# Side-chain swaps in a nanobody against holo-[acyl-carrier-protein] synthase

The target is holo-[acyl-carrier-protein] synthase from Alkaliphilus metalliredigens: MIKGIGIDIIEIERIARALEKNPRFKERLFTLEENRGFIEKGGHPASIAGVFAAKEAVVKALGTGISNMKWKDIEVLKDSAGKPYIKLHNNALEIAYSKNINEIFISISHSKENAVAQAIAT

The starting nanobody, numbered sequentially rather than by an antibody scheme: ELQLVESGGGLVQAGGSLTVSCAASGFDIDDYHMHWSRQAPGKERELVATIQPFDDINYADTVKGRFTISRDNAKNTLYLQMNSLKPEDTAMYYCARSYYEGSRNKYWGQGTQVTVSG

Every structure here is predicted, and every binding outcome is inferred from those predictions rather than measured.

## D55I + Y99M

How does D55I + Y99M change affinity for the target? It probably leaves it unchanged, so the starting design remains our reference, the best design so far.

In the binder's CDR2, D55 only grazes target F25, whereas isoleucine rests against R14, F25 and F52. In CDR3, methionine keeps the tyrosine's contacts with target V59 and M69 but misses W71. Binder F54 also shifts from target I15 and A18 toward N22 and R28. Gains and losses may cancel.

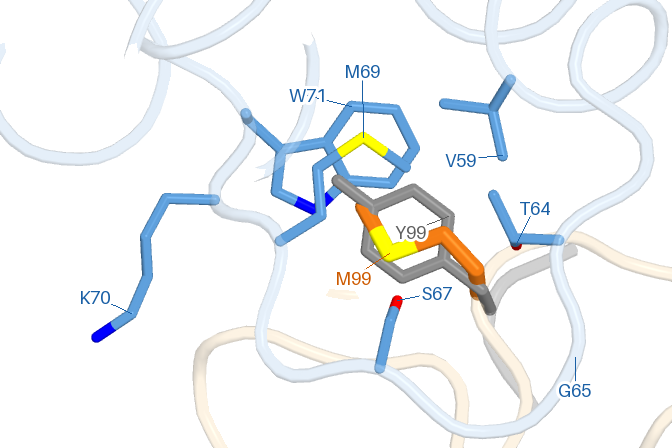
Y99M, with the old side chain gray, the new one orange, and target residues including V59, M69 and W71 blue. Here and below, any dashes link polar atoms that lie close in one sampled model; some don't hold up in repeat predictions, and the text doesn't count them.

## Y100R

Does the Y100R variant bind less well than the reference? Yes, it is predicted to bind less well.

The CDR3 tyrosine lies against target V59 and K60, and with arginine the binder cannot be placed reliably. A positive charge is plausibly a poor substitute for an aromatic ring beside a valine and a lysine.

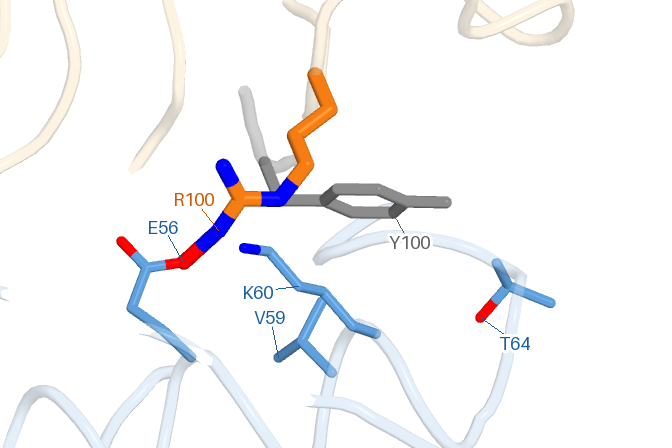
Y100R beside target E56, V59, K60 and T64.

## Y99W

What happens to binding when the nanobody carries Y99W? It probably stays level, and the swap is not kept.

Tryptophan retains target V59 and M69 and spreads along the loop from T64 to N68, but gives up W71. There seems to be room for a larger ring, though no net reward.

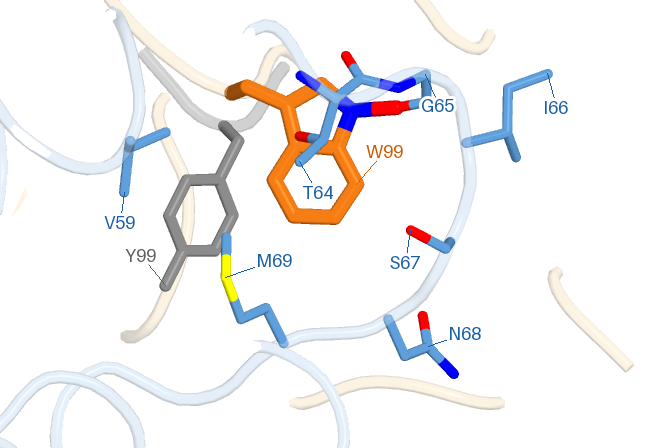
Y99W with target V59 and the loop from T64 to M69.

## D30Y + Y100H

How does D30Y + Y100H affect affinity? It probably lowers it.

In CDR1, D30 forms a salt bridge with target R28, which tyrosine cannot do. Histidine at binder position 100 offers target V59 and K60 a smaller, more polar ring. No dependable bound arrangement emerges, and either swap could be responsible.

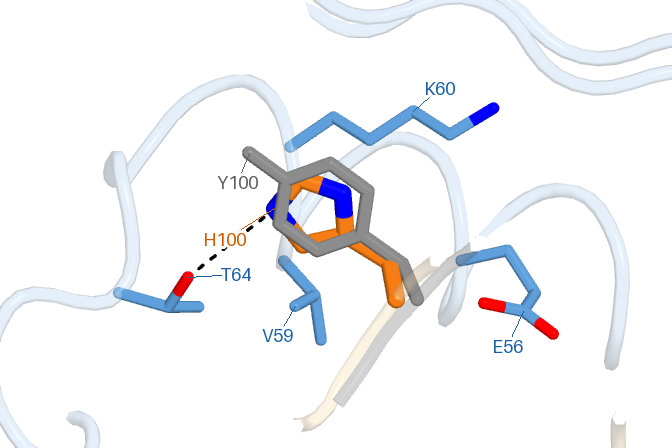
Y100H near target E56, V59, K60 and T64.

## D56A + N105H

Does D56A + N105H bind less well than the reference? No, just as well by prediction, and the reference stands.

Alanine in CDR2 still touches target R14 but loses the aspartate's salt bridge. Histidine in CDR3 meets target G65 and I66, as asparagine does, while binder Y99 slips off target W71. The bridge looks dispensable, unless the histidine makes up for it.

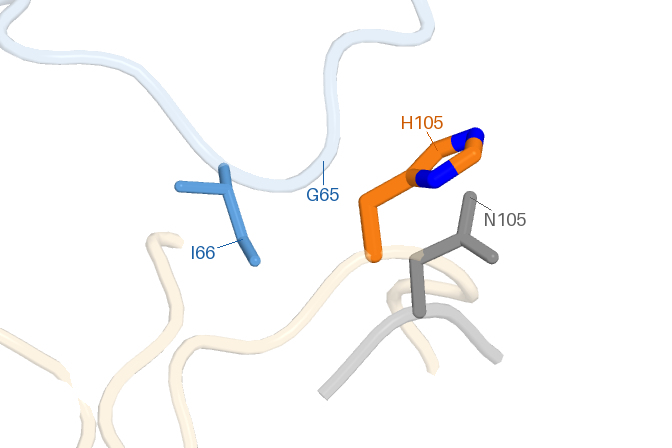
N105H next to target G65 and I66.

## Y32L

What becomes of binding with Y32L? It probably holds steady, leaving the reference as it is.

This CDR1 tyrosine hydrogen-bonds to the target backbone at S67 and M69. Leucine has no hydroxyl and merely brushes target W71, which binder Y99 again lets go. Those hydrogen bonds apparently contribute little here.

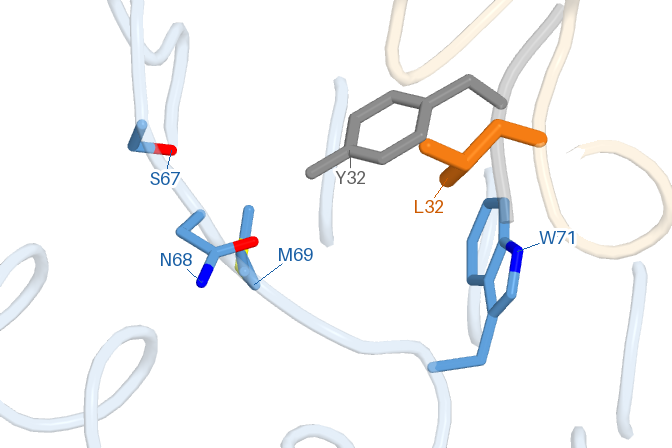
Y32L with target S67, N68, M69 and W71.

## Y100S + Y107W

What does Y100S + Y107W do to affinity? It probably reduces it.

Serine is too short to match the tyrosine's coverage of target V59 and K60, while binder Y107, also in CDR3, hardly reaches target I66 to begin with. The variant's placement is uncertain. Suspicion falls on losing Y100, as in the earlier setbacks, although this pair cannot prove it.

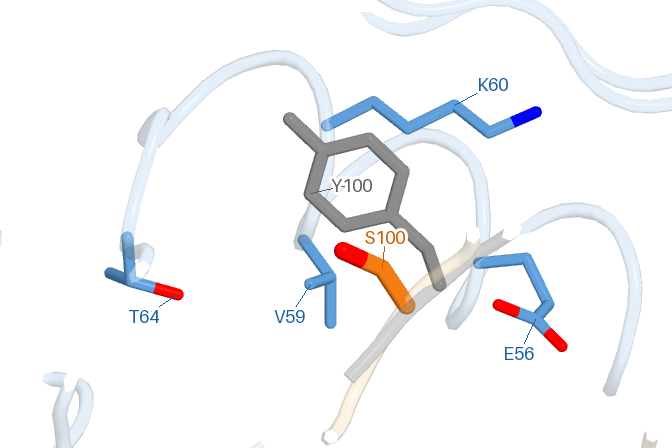
Y100S beside target E56, V59, K60 and T64.

## H33R + Y99S

Is H33R + Y99S a weaker binder than the reference? Yes, it is expected to be weaker.

In the reference, H33 in CDR1 hydrogen-bonds to target E56, and Y99 nestles among target V59, M69 and W71. Arginine might seem a natural partner for glutamate, but there is no trustworthy model of the complex to show them pairing. Its length, or the loss of the ring at position 99, could be the trouble.

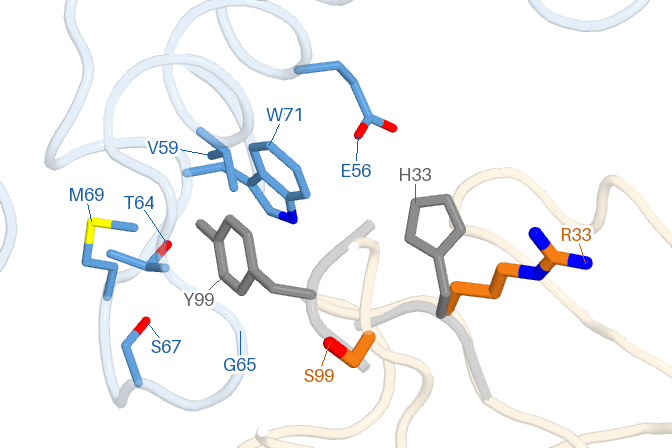
H33R + Y99S laid onto the reference's pose, with target E56, V59, M69 and W71.

## H33Y + F54W

What happens to binding with H33Y + F54W? It probably improves, and this variant becomes the reference.

Binder Y33 keeps the hydrogen bond to target E56 and also presses against that residue. In CDR2, W54 holds on to target I15, A18, F25 and F52 but loses L19, L29 and F30. Nearby, binder D30 and P53 gain backbone hydrogen bonds with target R28, while binder D28 loses its salt bridge to it. The tyrosine's added packing is an attractive explanation, but the swaps arrive together.

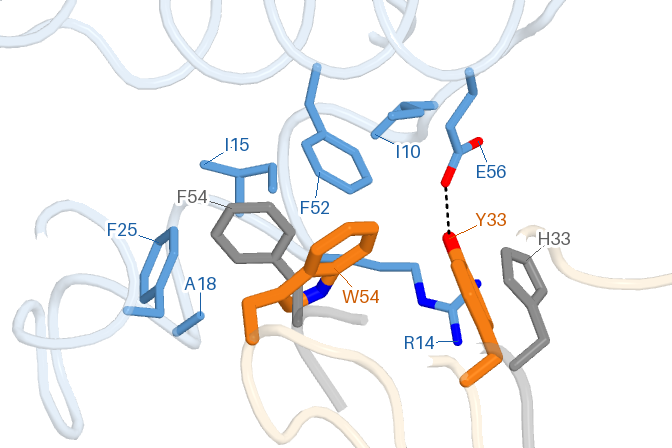
H33Y + F54W among target I15, A18, F25, F52 and E56.

## W54F + N58G

How does W54F + N58G change affinity? It probably makes no difference, so the reference keeps W54 and N58.

Phenylalanine covers the same hydrophobic target residues as tryptophan and adds R14. Glycine, further along CDR2, gives up the asparagine's faint touch on target R14. Both swaps may be neutral, or one may mask the other.

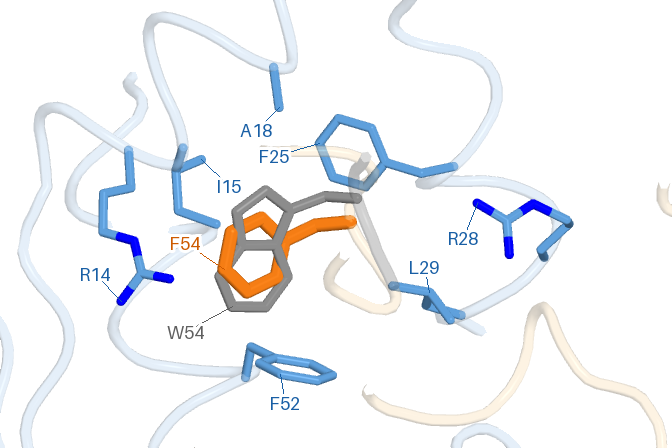
W54F with target R14, I15, A18, F25 and F52.

## Q52D + D55G

Does Q52D + D55G bind less well than the reference? No, it is predicted to bind better, and both swaps are carried forward.

Binder Q52 scarcely meets target R14, whereas aspartate forms a salt bridge with it. Binder D55 only skims target R28, and glycine makes no lasting contact. In effect, CDR2 moves a negative charge to where it has a partner. Glycine may also ease the loop's turn, so neither swap earns sole credit.

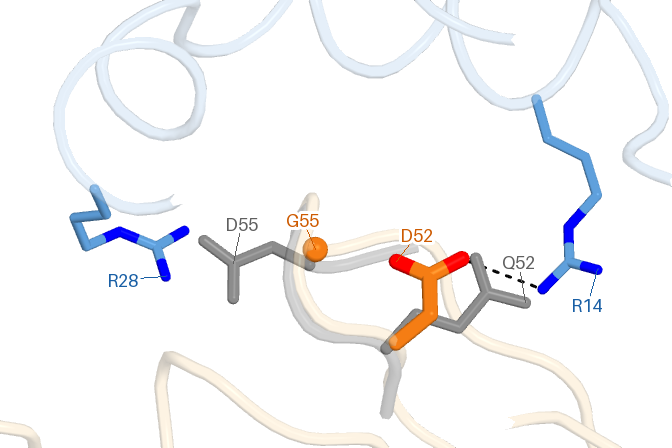
Q52D + D55G near target R14 and R28.

## F27P + N58Q

How does binding respond to F27P + N58Q? It probably deteriorates.

Proline in CDR1 settles against target N68, which the phenylalanine only grazes. Glutamine in CDR2 stays at the fringe, near target R14 and R17. Binder D30 and D31 even gain salt bridges, to target R28 and K70 respectively. The contacts do not explain this result.

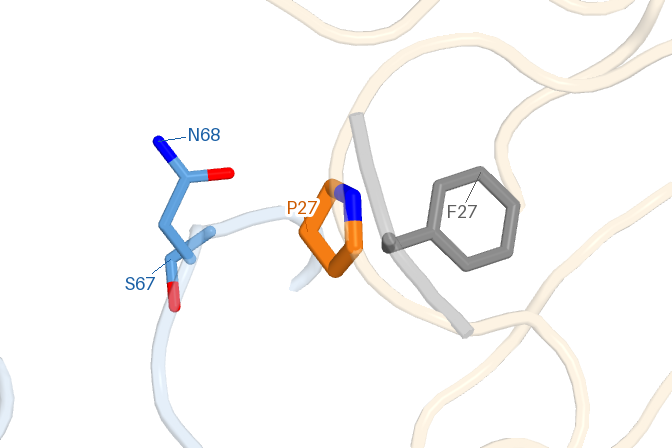
F27P beside target S67 and N68.

## Y100R on the current reference

How does Y100R change affinity in this newer background? It probably lowers it sharply.

Here the tyrosine leans on target K60, and arginine again leaves the binder without a convincing placement. Seeing the lone swap fare badly in both backgrounds strengthens the inference that this site suits tyrosine's ring and resists a positive charge.

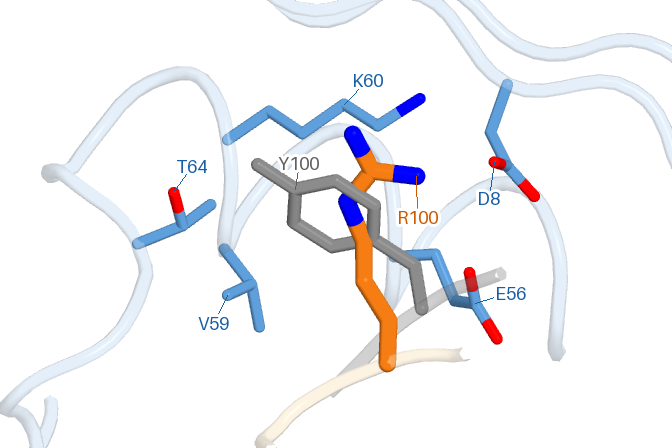
Y100R with target D8, E56, V59, K60 and T64.

## D31T + Y99W

Does D31T + Y99W bind less well than the reference? Yes, its computed binding is weaker.

Threonine in CDR1 keeps the backbone hydrogen bond to target W71 and touches R28 and L29, but forfeits the salt bridge to R28. Binder Y99 by now hydrogen-bonds to target S67 and M69, and tryptophan preserves the hydrophobic packing without those bonds. Because Y99W alone is neutral in the starting design, D31T is a reasonable suspect, but the tyrosine now has more to lose.

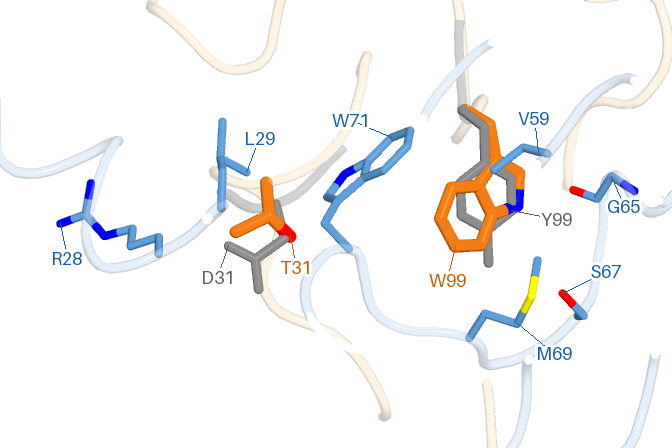
D31T + Y99W among target R28, L29, V59, M69 and W71.

## W54F

What happens to binding when the nanobody carries W54F alone? It probably improves, giving us a new reference.

Both rings contact target I15, A18, F25 and F52, but phenylalanine trades I10 for R14 and L29. Binder Y33 gains a hydrogen bond to target R14, while binder D56 and E101 lose their salt bridges to it. The smaller ring seems to sit better among these helical residues.

This suggests that H33Y drives the predicted gain of H33Y + F54W. The level result for W54F + N58G could reflect a cost of the glycine or the different CDR2 background.

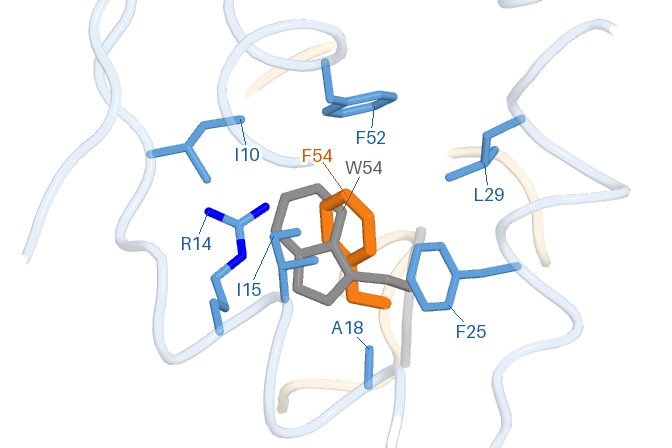
W54F among target I10, R14, I15, A18, F25, L29 and F52.

## R97Y + Y99R

What does R97Y + Y99R do to affinity? It probably lowers it a great deal.

In CDR3, R97 hydrogen-bonds to the backbone of target S67, and tyrosine replaces that bond with a contact on I66. Arginine at position 99 still bonds to the target backbone and touches V59 and W71, but loses the packing against G65 and M69. Putting a charge on this hydrophobic patch may be costly, though the swaps are not tested separately.

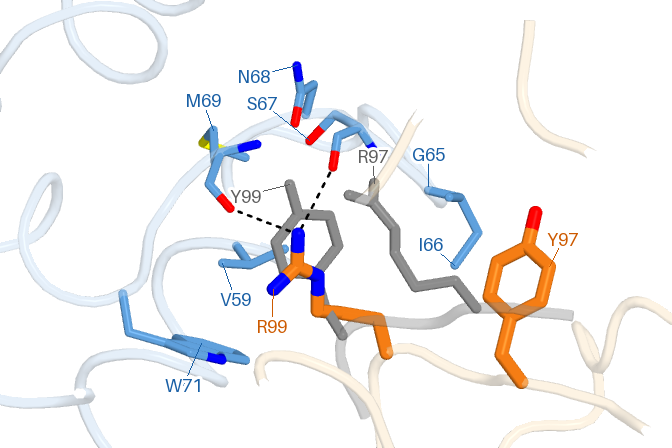
R97Y + Y99R with target V59, I66, S67, M69 and W71.

## D52N + Y99W

Does D52N + Y99W bind less well than the reference? Yes, less well according to the prediction.

Asparagine resembles aspartate in shape but has no charge, and the salt bridge to target R14 fades to a glancing contact. Binder Y33 loses its bond to R14 too. Tryptophan stays on target V59, M69 and W71 but drops the hydrogen bond to M69. The result fits a useful role for the charge on D52, with Y99W possibly sharing the cost.

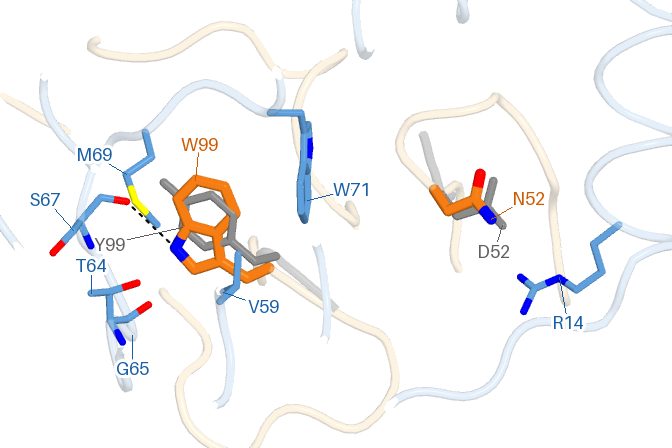
D52N + Y99W near target R14, V59, S67, M69 and W71.

## H33Y + Q52D + D55G

The best design of the series differs from the start by H33Y + Q52D + D55G, with phenylalanine back at position 54. It ranks far above the start in predicted binding, and its interface is modelled with confidence.

Its sequence is: ELQLVESGGGLVQAGGSLTVSCAASGFDIDDYYMHWSRQAPGKERELVATIDPFGDINYADTVKGRFTISRDNAKNTLYLQMNSLKPEDTAMYYCARSYYEGSRNKYWGQGTQVTVSG

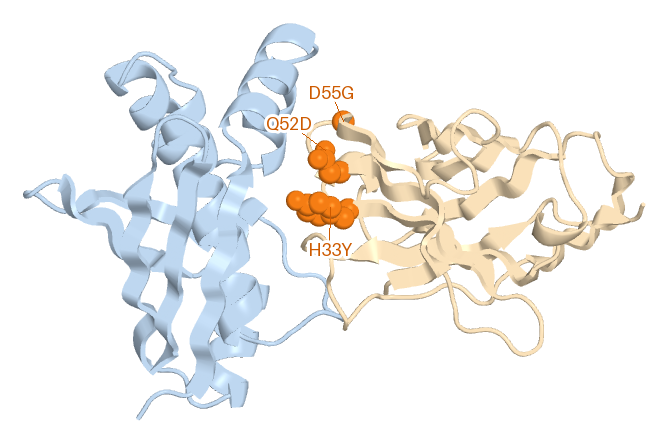
The whole complex, with the target pale blue, the binder pale orange, and the changes H33Y + Q52D + D55G as orange spheres.

So what does this target want from a binder? The predictions favor aromatic side chains at the heart of the interface. At binder position 54, phenylalanine is preferred to tryptophan against target I15, A18, F25, L29 and F52. At position 99, tyrosine combines packing on target V59, M69 and W71 with hydrogen bonds to the neighboring loop. Tryptophan and methionine are tolerated there in the starting background, but variants with serine or arginine rank lower, as do the later pairs containing tryptophan. Position 100, against target V59 and K60, is best left as tyrosine, since every variant that replaces it falls behind.

Around those rings, the predictions favor well-placed polar partners: tyrosine at 33 for target E56 and R14, and aspartate at 52 for target R14, accompanied by glycine at 55. Aspartate at 31 for target R28 and arginine at 97 for the backbone of target S67 also look worth keeping, although all these preferences rest on paired swaps.

They argue against positive or very small side chains at binder positions 99 and 100, and against neutralizing D31 or D52. Nor do they reward contacts for their own sake: binder Y32 can give up its hydrogen bonds at no evident cost, while a variant can gain salt bridges and still be predicted to bind less well.